# Side-chain replacements in a minibinder against a YhcH/YjgK/YiaL family protein

Target, from Erysipelothrix (possibly one domain of the protein): MIYDRISNAHLYLGLSSELDEVLKDIQTTISEPSSTLIKNFINFETGLEEEKSYELHRDYFDVHVILEGTEYFKMTHKDQLIHQTDYDEAGDILFGDCETHCTKGSLPPKSFVVFFEHEAHKVGYDLVGNNPISKIVYKVRV

Starting binder, 74 residues: SNFYESQYYYLYRQAQYFLRLAPQRREEAIAAGRDFLRMVDRLERVDGLTDTQRDNIRQNREQWRLQLERLEAQ

Predicted complex (target, then binder):
């Protein structure tokens, strides 16, 4: 997992060429559509944690960038994830639960997080729900 | 409401699907991308969408349009 401010994205260059292109886009053209990057613009209202599930991906990993609002996250490793659903190939996604130790924090405006393919993550919630979030989610090929 | 949310999830899945096809199955990816954008156009015209729902559709439509143009241009 990488967790930092978007102003520090350049410090994480060199892991892969596809991740490097995302990190550069974050610092230059974040609000612009891309012809080459898998880049999703997401505006929603937060829910409560009990409404959310851990997600896990296989073919792509996630970069989440918060533009407006603050959401919480939890992360655990694939081998700690229980009650896994069947893998949805079209969505590149499965869901599960974690009842053991997890990494947790908040994602304020101008922050980003990288969740690698072995890092199951739960996002989209806060303490009270119904708070507006504007974010970008990039999908990076493993 | 629930109709929008279910259709927006399918839009997100379809976007990932045609882009996953593109490295190996370019013509199928283009066909899937065209079908996806037709579906987006229908969803954008639904009465009673919130400003947030319209913004989601508009922003992501432009993203996927550019990527389809790239695939079509080679």
């Amino acid at each position: 997992m990488i967790y930092d401010r978007i102003s520090n994205a350049h410090l994480y260059l060199g892991l892969s060429s596809e991740l490097d292109e995302v990190l550069k886009d974050i610092q230059t053209t974040i609000s612009e559509p891309s012809s080459t990057l898998i880049k999703n613009f997401i505006n929603f209202e937060t829910g409560l944690e009990e409404e959310k599930s851990y997600e896990l991906h296989r073919d792509y990993f996630d970069v989440h960038v918060i533009l407006e609002g603050t959401e919480y996250f939890k992360m655990t490793h694939k081998d700690q994830l229980i009650h896994q659903t069947d893998y949805d190939e079209a969505g590149d996604i499965l869901f599960g639960d974690c009842e053991t130790h997890c990494t947790k924090g908040s994602l304020p405006p101008k922050s980003f997080v990288v969740f690698f393919e072995h890092e199951a993550h739960k996002v989209g919630y806060d303490l009270v729900g119904n708070n507006p979030i504007s974010k970008i989610v990039y999908k990076v090929r493993v | 409401s629930n109709f929008y949310e279910s259709q927006y999830y399918y839009l997100y899945r379809q976007a990932q699907y045609f882009l996953r096809l593109a490295p190996q199955r370019r013509e199928e990816a283009i066909a899937a991308g065209r079908d996806f954008l037709r579906m987006v156009d229908r969803l954008e015209r639904v009465d009673g969408l919130t400003d947030t729902q319209r913004d989601n559709i508009r922003q992501n439509r432009e993203q996927w349009r550019l990527q389809l143009e790239r695939l079509e241009a080679q």

The site centres on the target's Pro33–Ile38 loop and Lys39–Asn43 strand. Binder helix 3 runs along both, while helix 1 meets this stretch and also reaches target Asp59, Tyr60 and Asp88.

All structures and outcomes here are computed, not measured. Replacements are always in the binder, and each mutant is made from and compared with the parent, the best design so far.

## Mutant 1

Q: Are Gln16→Gly and Gln53→Asp predicted to raise, lower or preserve binding?

A: They raise predicted binding, and this mutant becomes the parent. Gln16 in helix 1 only grazes target Ala90, Gly91 and Lys139, and glycine makes no lasting contact. Position 53 in helix 3 has no stable target partner before or after. Elsewhere, binder Arg20 trades its salt bridge with target Asp59 for a hydrogen bond to the target's Ala90 backbone, and binder Leu66 leaves target Ser34. These shifts do not clearly explain the gain.

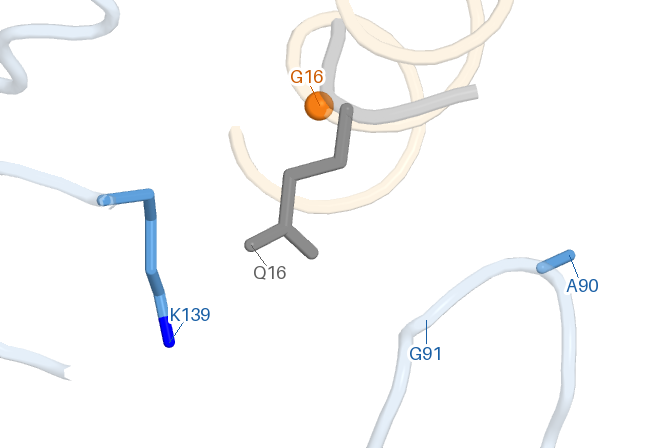
Gln16→Gly beside target Ala90, Gly91 and Lys139, with the old side chain gray, the new residue orange and the target's residues blue. In every panel, a dashed line is a polar contact in that particular model; the text counts only contacts that most of the models share.

## Mutant 2

Q: Would the Gln59→Leu, Gln63→Tyr mutant be expected to outcompete the parent for the target?

A: No, it is predicted to lose by a wide margin. In the parent's helix 3, Gln59 rests against target Phe41 and hydrogen-bonds to target Asn43. Gln63 lies against target Pro33, Ser34 and Lys39, bonding to the backbone of the last. Leucine has no polar group and tyrosine is much bulkier than glutamine, so either could disrupt these bonds. The mutant cannot be placed reliably, leaving its contacts unknown.

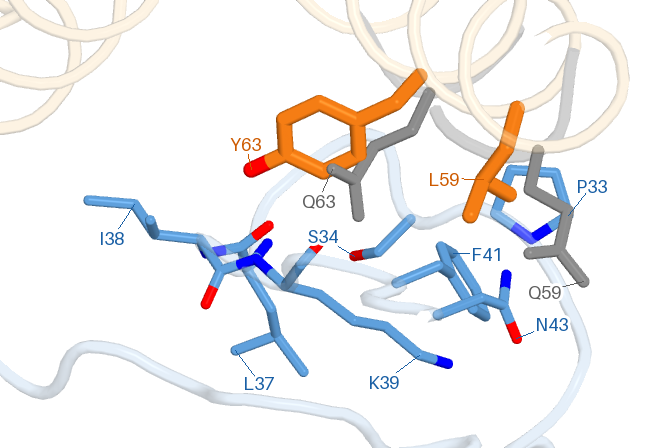
Gln59→Leu and Gln63→Tyr laid onto the parent's pose, near target Pro33, Ser34, Lys39, Phe41 and Asn43.

## Mutant 3

Q: What do Asn56→Tyr and Leu66→Trp do to predicted target engagement?

A: Engagement is predicted to be much weaker. Binder Asn56 hydrogen-bonds to both the backbone and side chain of target Asn43, while Leu66, farther along helix 3, sits against target Pro33 and Ser35. No trustworthy complex emerges with the replacements. Large rings may hold the helix off the surface, though either one could be responsible.

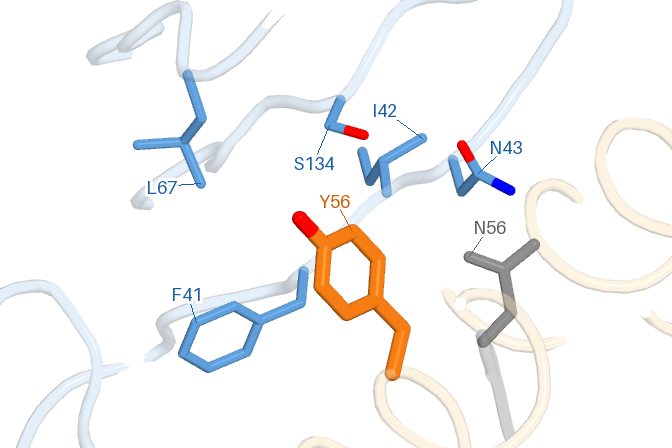
Asn56→Tyr near target Phe41, Ile42 and Asn43.

## Mutant 4

Q: Are Arg13→Pro and Arg20→Tyr likely to strengthen modelled binding?

A: No, modelled binding weakens greatly. In helix 1, Arg13 forms a salt bridge with target Asp88, and Arg20 leans on target Tyr60 while bonding to the backbone of target Ala90. The mutant, whose placement is uncertain, removes two positive charges beside an acidic patch. Proline also lacks the backbone NH needed within a helix and may distort it.

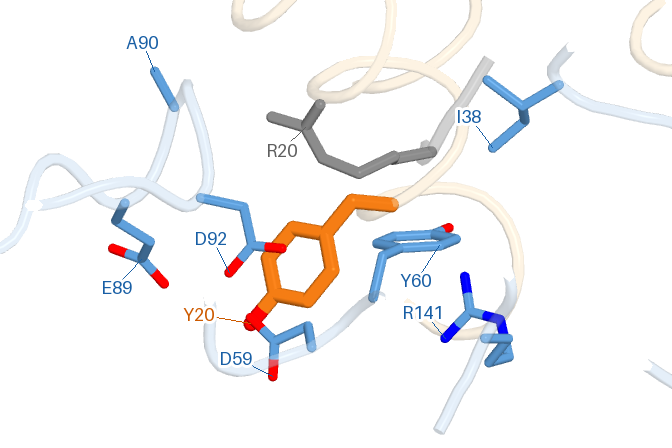
Arg20→Tyr among target Asp59, Tyr60, Glu89, Ala90 and Arg141.

## Mutant 5

Q: Do Gln59→His and Asn60→Ser raise, lower or preserve computed binding?

A: They lower computed binding sharply. Both parent residues lie against target Phe41. Binder Asn60 also bonds to its backbone, and binder Gln59 to target Asn43. Serine may be too short to reach the strand, and histidine's rigid ring may misdirect its polar atoms, but there is no dependable bound structure to check.

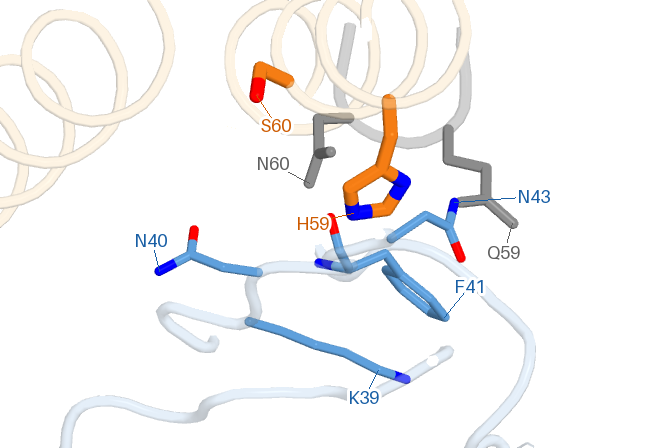
Gln59→His and Asn60→Ser opposite target Lys39, Asn40, Phe41 and Asn43.

## Mutant 6

Q: Would a binder with Gln63→Phe and Gln67→Met be expected to outcompete the parent?

A: No, it is expected to fall far behind. The parent's glutamines hold the target's main chain, Gln63 at target Lys39 and Gln67 at target Ser34 and Leu37. An amide can both donate and accept hydrogen bonds, which suits exposed backbone. Hydrophobic replacements would probably leave those groups unsatisfied, and the mutant finds no convincing position on the target.

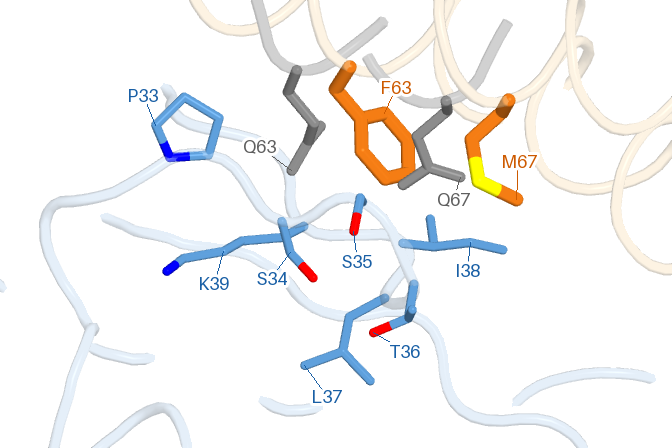
Gln63→Phe and Gln67→Met along target Pro33 through Lys39.

## Mutant 7

Q: What is the predicted consequence of Gly16→Gln and Arg70→Glu for engagement?

A: Stronger engagement is predicted, and both pass into the new parent. Restored Gln16 now rests against target Lys139. In helix 3, Arg70 lies against target Ser35 and Thr36, whereas Glu70 only brushes them. Binder Tyr8 gains a hydrogen bond to the backbone of target Phe41, binder Arg20 recovers its salt bridge with target Asp59, and binder Pro23 meets target Arg141.

Better seating of helix 1 may explain the gain. However, position 16 has now changed in both directions in improved mutants, so its own contribution is unclear.

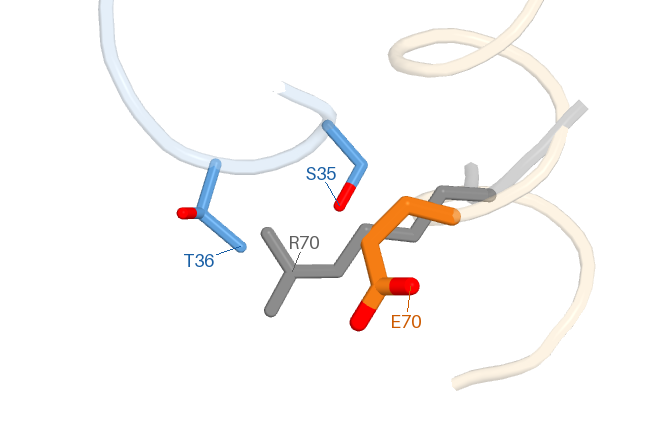
Arg70→Glu beside target Ser35 and Thr36.

## Mutant 8

Q: Should Tyr12→Pro and Gln63→Met strengthen predicted binding?

A: No, they are predicted to weaken it severely. Tyr12 in helix 1 covers target Asn40 and Ile42, and binder Gln63 bonds to the backbone of target Ser34 and Lys39. Proline removes the aromatic surface and may kink the helix, while methionine keeps roughly glutamine's length without its amide. Either could explain why the mutant has no well-defined binding mode.

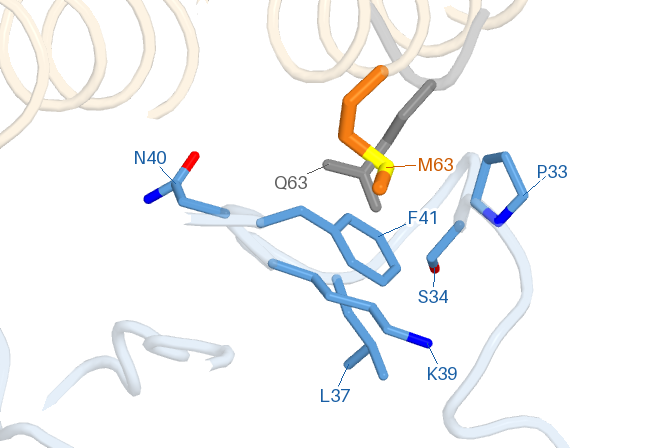
Gln63→Met near target Pro33, Ser34 and Lys39.

## Mutant 9

Q: Are Arg38→Glu and Glu70→Arg expected to raise, lower or preserve binding?

A: They are expected to lower it greatly. Binder position 38, in helix 2, makes no persistent target contact with either side chain. Arg70 settles against target Ser35 and bonds to its backbone, as binder Gln67 now also does, while binder Pro23 loses target Arg141.

The contacts do not account for so large a drop. The result fits a preference for Glu70, but the charge reversal in helix 2 could equally be the cause.

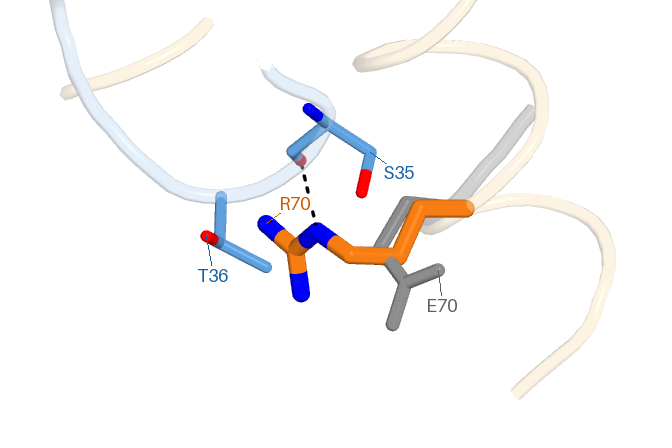
Glu70→Arg beside target Ser35 and Thr36.

## Mutant 10

Q: Is the Tyr9→Trp, Asn60→Val mutant predicted to outcompete the parent?

A: No, the prediction puts it far behind. Tyr9 in helix 1 only skims target Ile93, whereas binder Asn60 bonds to the backbone of target Phe41. Valine's side chain cannot make that bond, and its branching suits helices poorly. This is a plausible cause, but without a reliable complex, crowding by tryptophan remains possible.

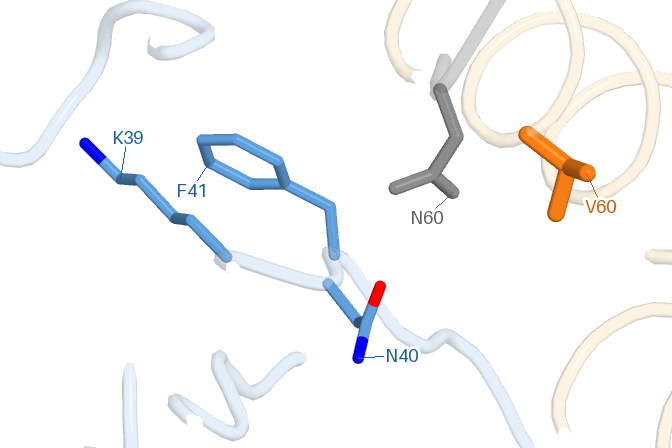
Asn60→Val opposite target Lys39, Asn40 and Phe41.

## Mutant 11

Q: How do Arg20→His and Val46→Ser affect modelled engagement?

A: Modelled engagement is stronger, making this the new parent. Binder Arg20 pairs with target Asp59 and bonds to the backbone of target Glu89 and Ala90. His20 gives these up but stays against target Tyr60, hydrogen-bonding to it and to target Arg141, with a further bond to that arginine involving backbone.

A compact, mostly neutral ring may suit a spot beside a target arginine better than another positive charge does. Binder loop position 46 has no regular target contact in either form, though serine could help indirectly.

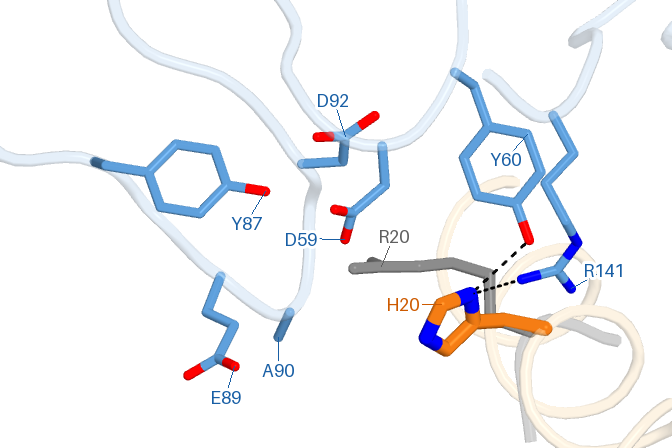
Arg20→His among target Asp59, Tyr60, Glu89, Ala90 and Arg141.

## Mutant 12

Q: Are Phe3→Tyr and Asn56→Arg likely to strengthen computed binding?

A: No, computed binding is far weaker. Phe3, in the binder's N-terminal loop, makes a hydrophobic contact with target Ile42, and tyrosine adds a hydroxyl there. Arginine is probably too long to reproduce binder Asn56's close bonding to target Asn43. The mutant's position is unresolved, but together with mutant 3 it suggests that position 56 favors a short amide.

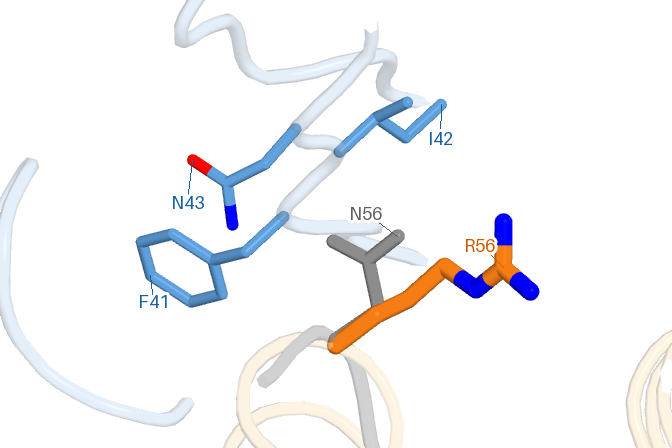
Asn56→Arg laid onto the parent's pose, near target Phe41, Ile42 and Asn43.

## Mutant 13

Q: Do Gln63→Phe and Leu66→Ala raise, lower or preserve predicted binding?

A: They lower predicted binding steeply. Phenylalanine cannot replace binder Gln63's bonds to the backbone of target Ser34 and Lys39, and alanine removes most of the side chain resting on target Pro33 and Ser35. No credible complex results. Tyrosine, methionine and phenylalanine at position 63 all accompany large losses, which implicates the missing amide, although a second replacement is always present.

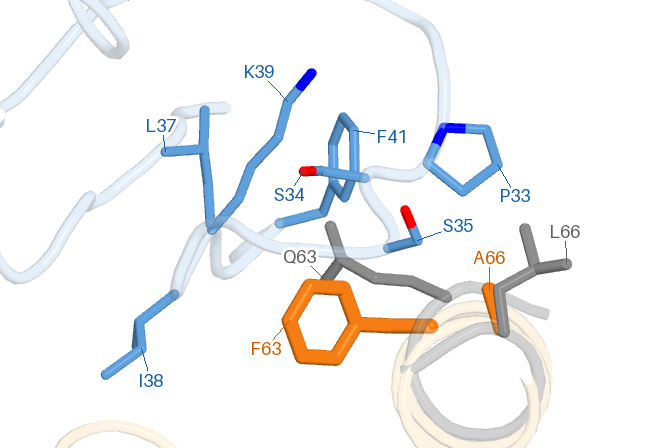
Gln63→Phe and Leu66→Ala laid onto the parent's pose, near target Pro33, Ser34, Ser35 and Lys39.

## Mutant 14

Q: Would the Tyr4→Met, Asn60→Leu mutant be expected to beat the parent for the target?

A: No, it is expected to lose heavily. Binder loop residue Tyr4 hydrogen-bonds to target Glu55 and lies against target Phe95, and methionine offers neither its hydroxyl nor its ring. Leucine resembles binder Asn60 in shape but cannot make its bond to the backbone of target Phe41. Either loss may matter, and the mutant's fit is too uncertain to separate them.

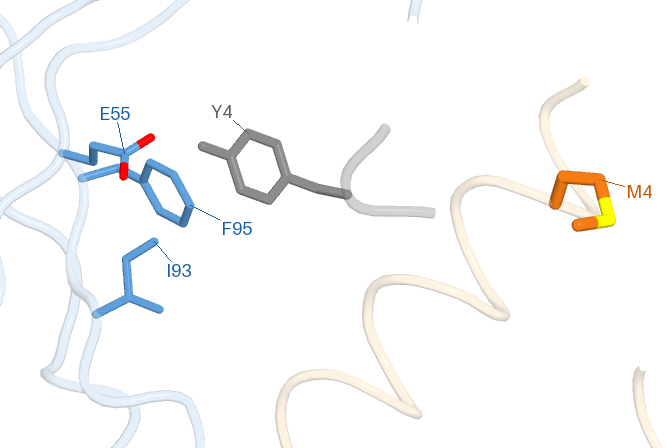
Tyr4→Met laid onto the parent's pose, near target Glu55, Ile93 and Phe95.

## Mutant 15

Q: What change in engagement is predicted for Leu66→His and Glu70→Phe?

A: Weaker engagement is predicted. His66 keeps leucine's contacts with target Pro33 and Ser35, hydrogen-bonds to the latter and reaches target Ser34. Phe70 covers target Ser35 and Thr36, where glutamate makes hardly any contact. Elsewhere, binder Thr52 meets target Asn43, and binder Gln63 gains a bond to the backbone of target Leu37 but stops packing against target Ser34.

Binder Tyr8, however, loses its hold on target Phe41 and Ile42. Closer contact at the target loop may come at the expense of helix 1.

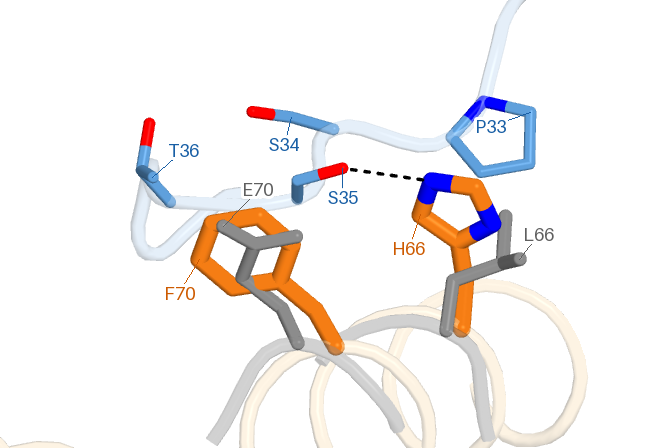
Leu66→His and Glu70→Phe along target Pro33 through Thr36.

## Mutant 16

Q: Should Tyr8→Phe and Gln59→Val strengthen modelled binding?

A: No, modelled binding falls a long way. Lacking the hydroxyl, Phe8 loses the bond to the backbone of target Phe41 and only grazes that residue and target Ile42. Val59 still touches target Phe41 but loses the bond to target Asn43.

The binder's N-terminal contacts also shift. Phe3 leaves target Ile42, Tyr4 moves from target Glu55 and Phe95 to target Ile42 and Phe44, and Glu5 gains a salt bridge with target Lys52. These new contacts apparently do not compensate.

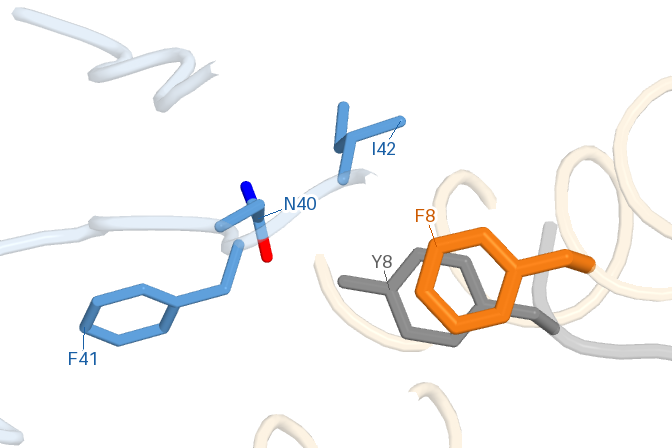
Tyr8→Phe beside target Asn40, Phe41 and Ile42.

## The resulting design

Mutant 11 is the best overall, with predicted binding far better than the start. It carries Arg20→His, Val46→Ser, Gln53→Asp and Arg70→Glu, with position 16 back to glutamine.

Final binder: SNFYESQYYYLYRQAQYFLHLAPQRREEAIAAGRDFLRMVDRLERSDGLTDTDRDNIRQNREQWRLQLEELEAQ

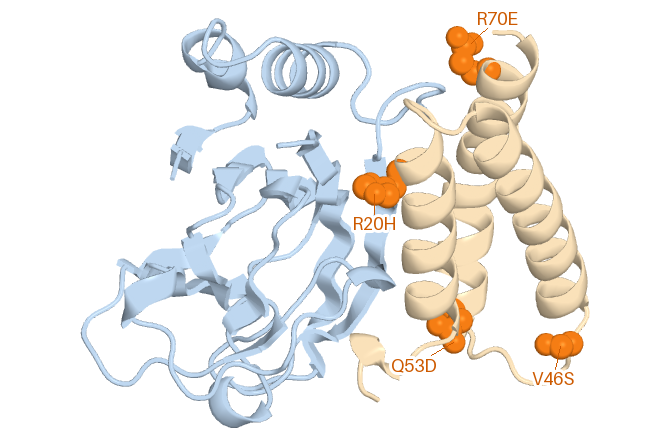
The final complex, with the target pale blue, the binder pale orange and side chains that differ from the start as orange spheres.

## What this target wants from a binder

The predictions favor a row of amides on binder helix 3. Asn56, Gln59, Asn60, Gln63 and Gln67 hydrogen-bond along target Ser34 through Asn43, largely to backbone, with binder Leu66 packing alongside.

They also favor aromatic residues at binder positions 3, 8 and 12 around target Ile42, with tyrosine hydroxyls at 4 and 8 for target Glu55 and the target's Phe41 backbone. Binder Arg13 complements target Asp88, His20 suits target Tyr60 and Arg141, and Glu70 appears preferable despite its scant contact. Because replacements come in pairs, each individual preference is an inference.

The predictions argue against proline in helix 1, against trading the interface amides for hydrophobic, bulkier or shorter side chains, and against adding contacts at the target loop while loosening the hold on its strand.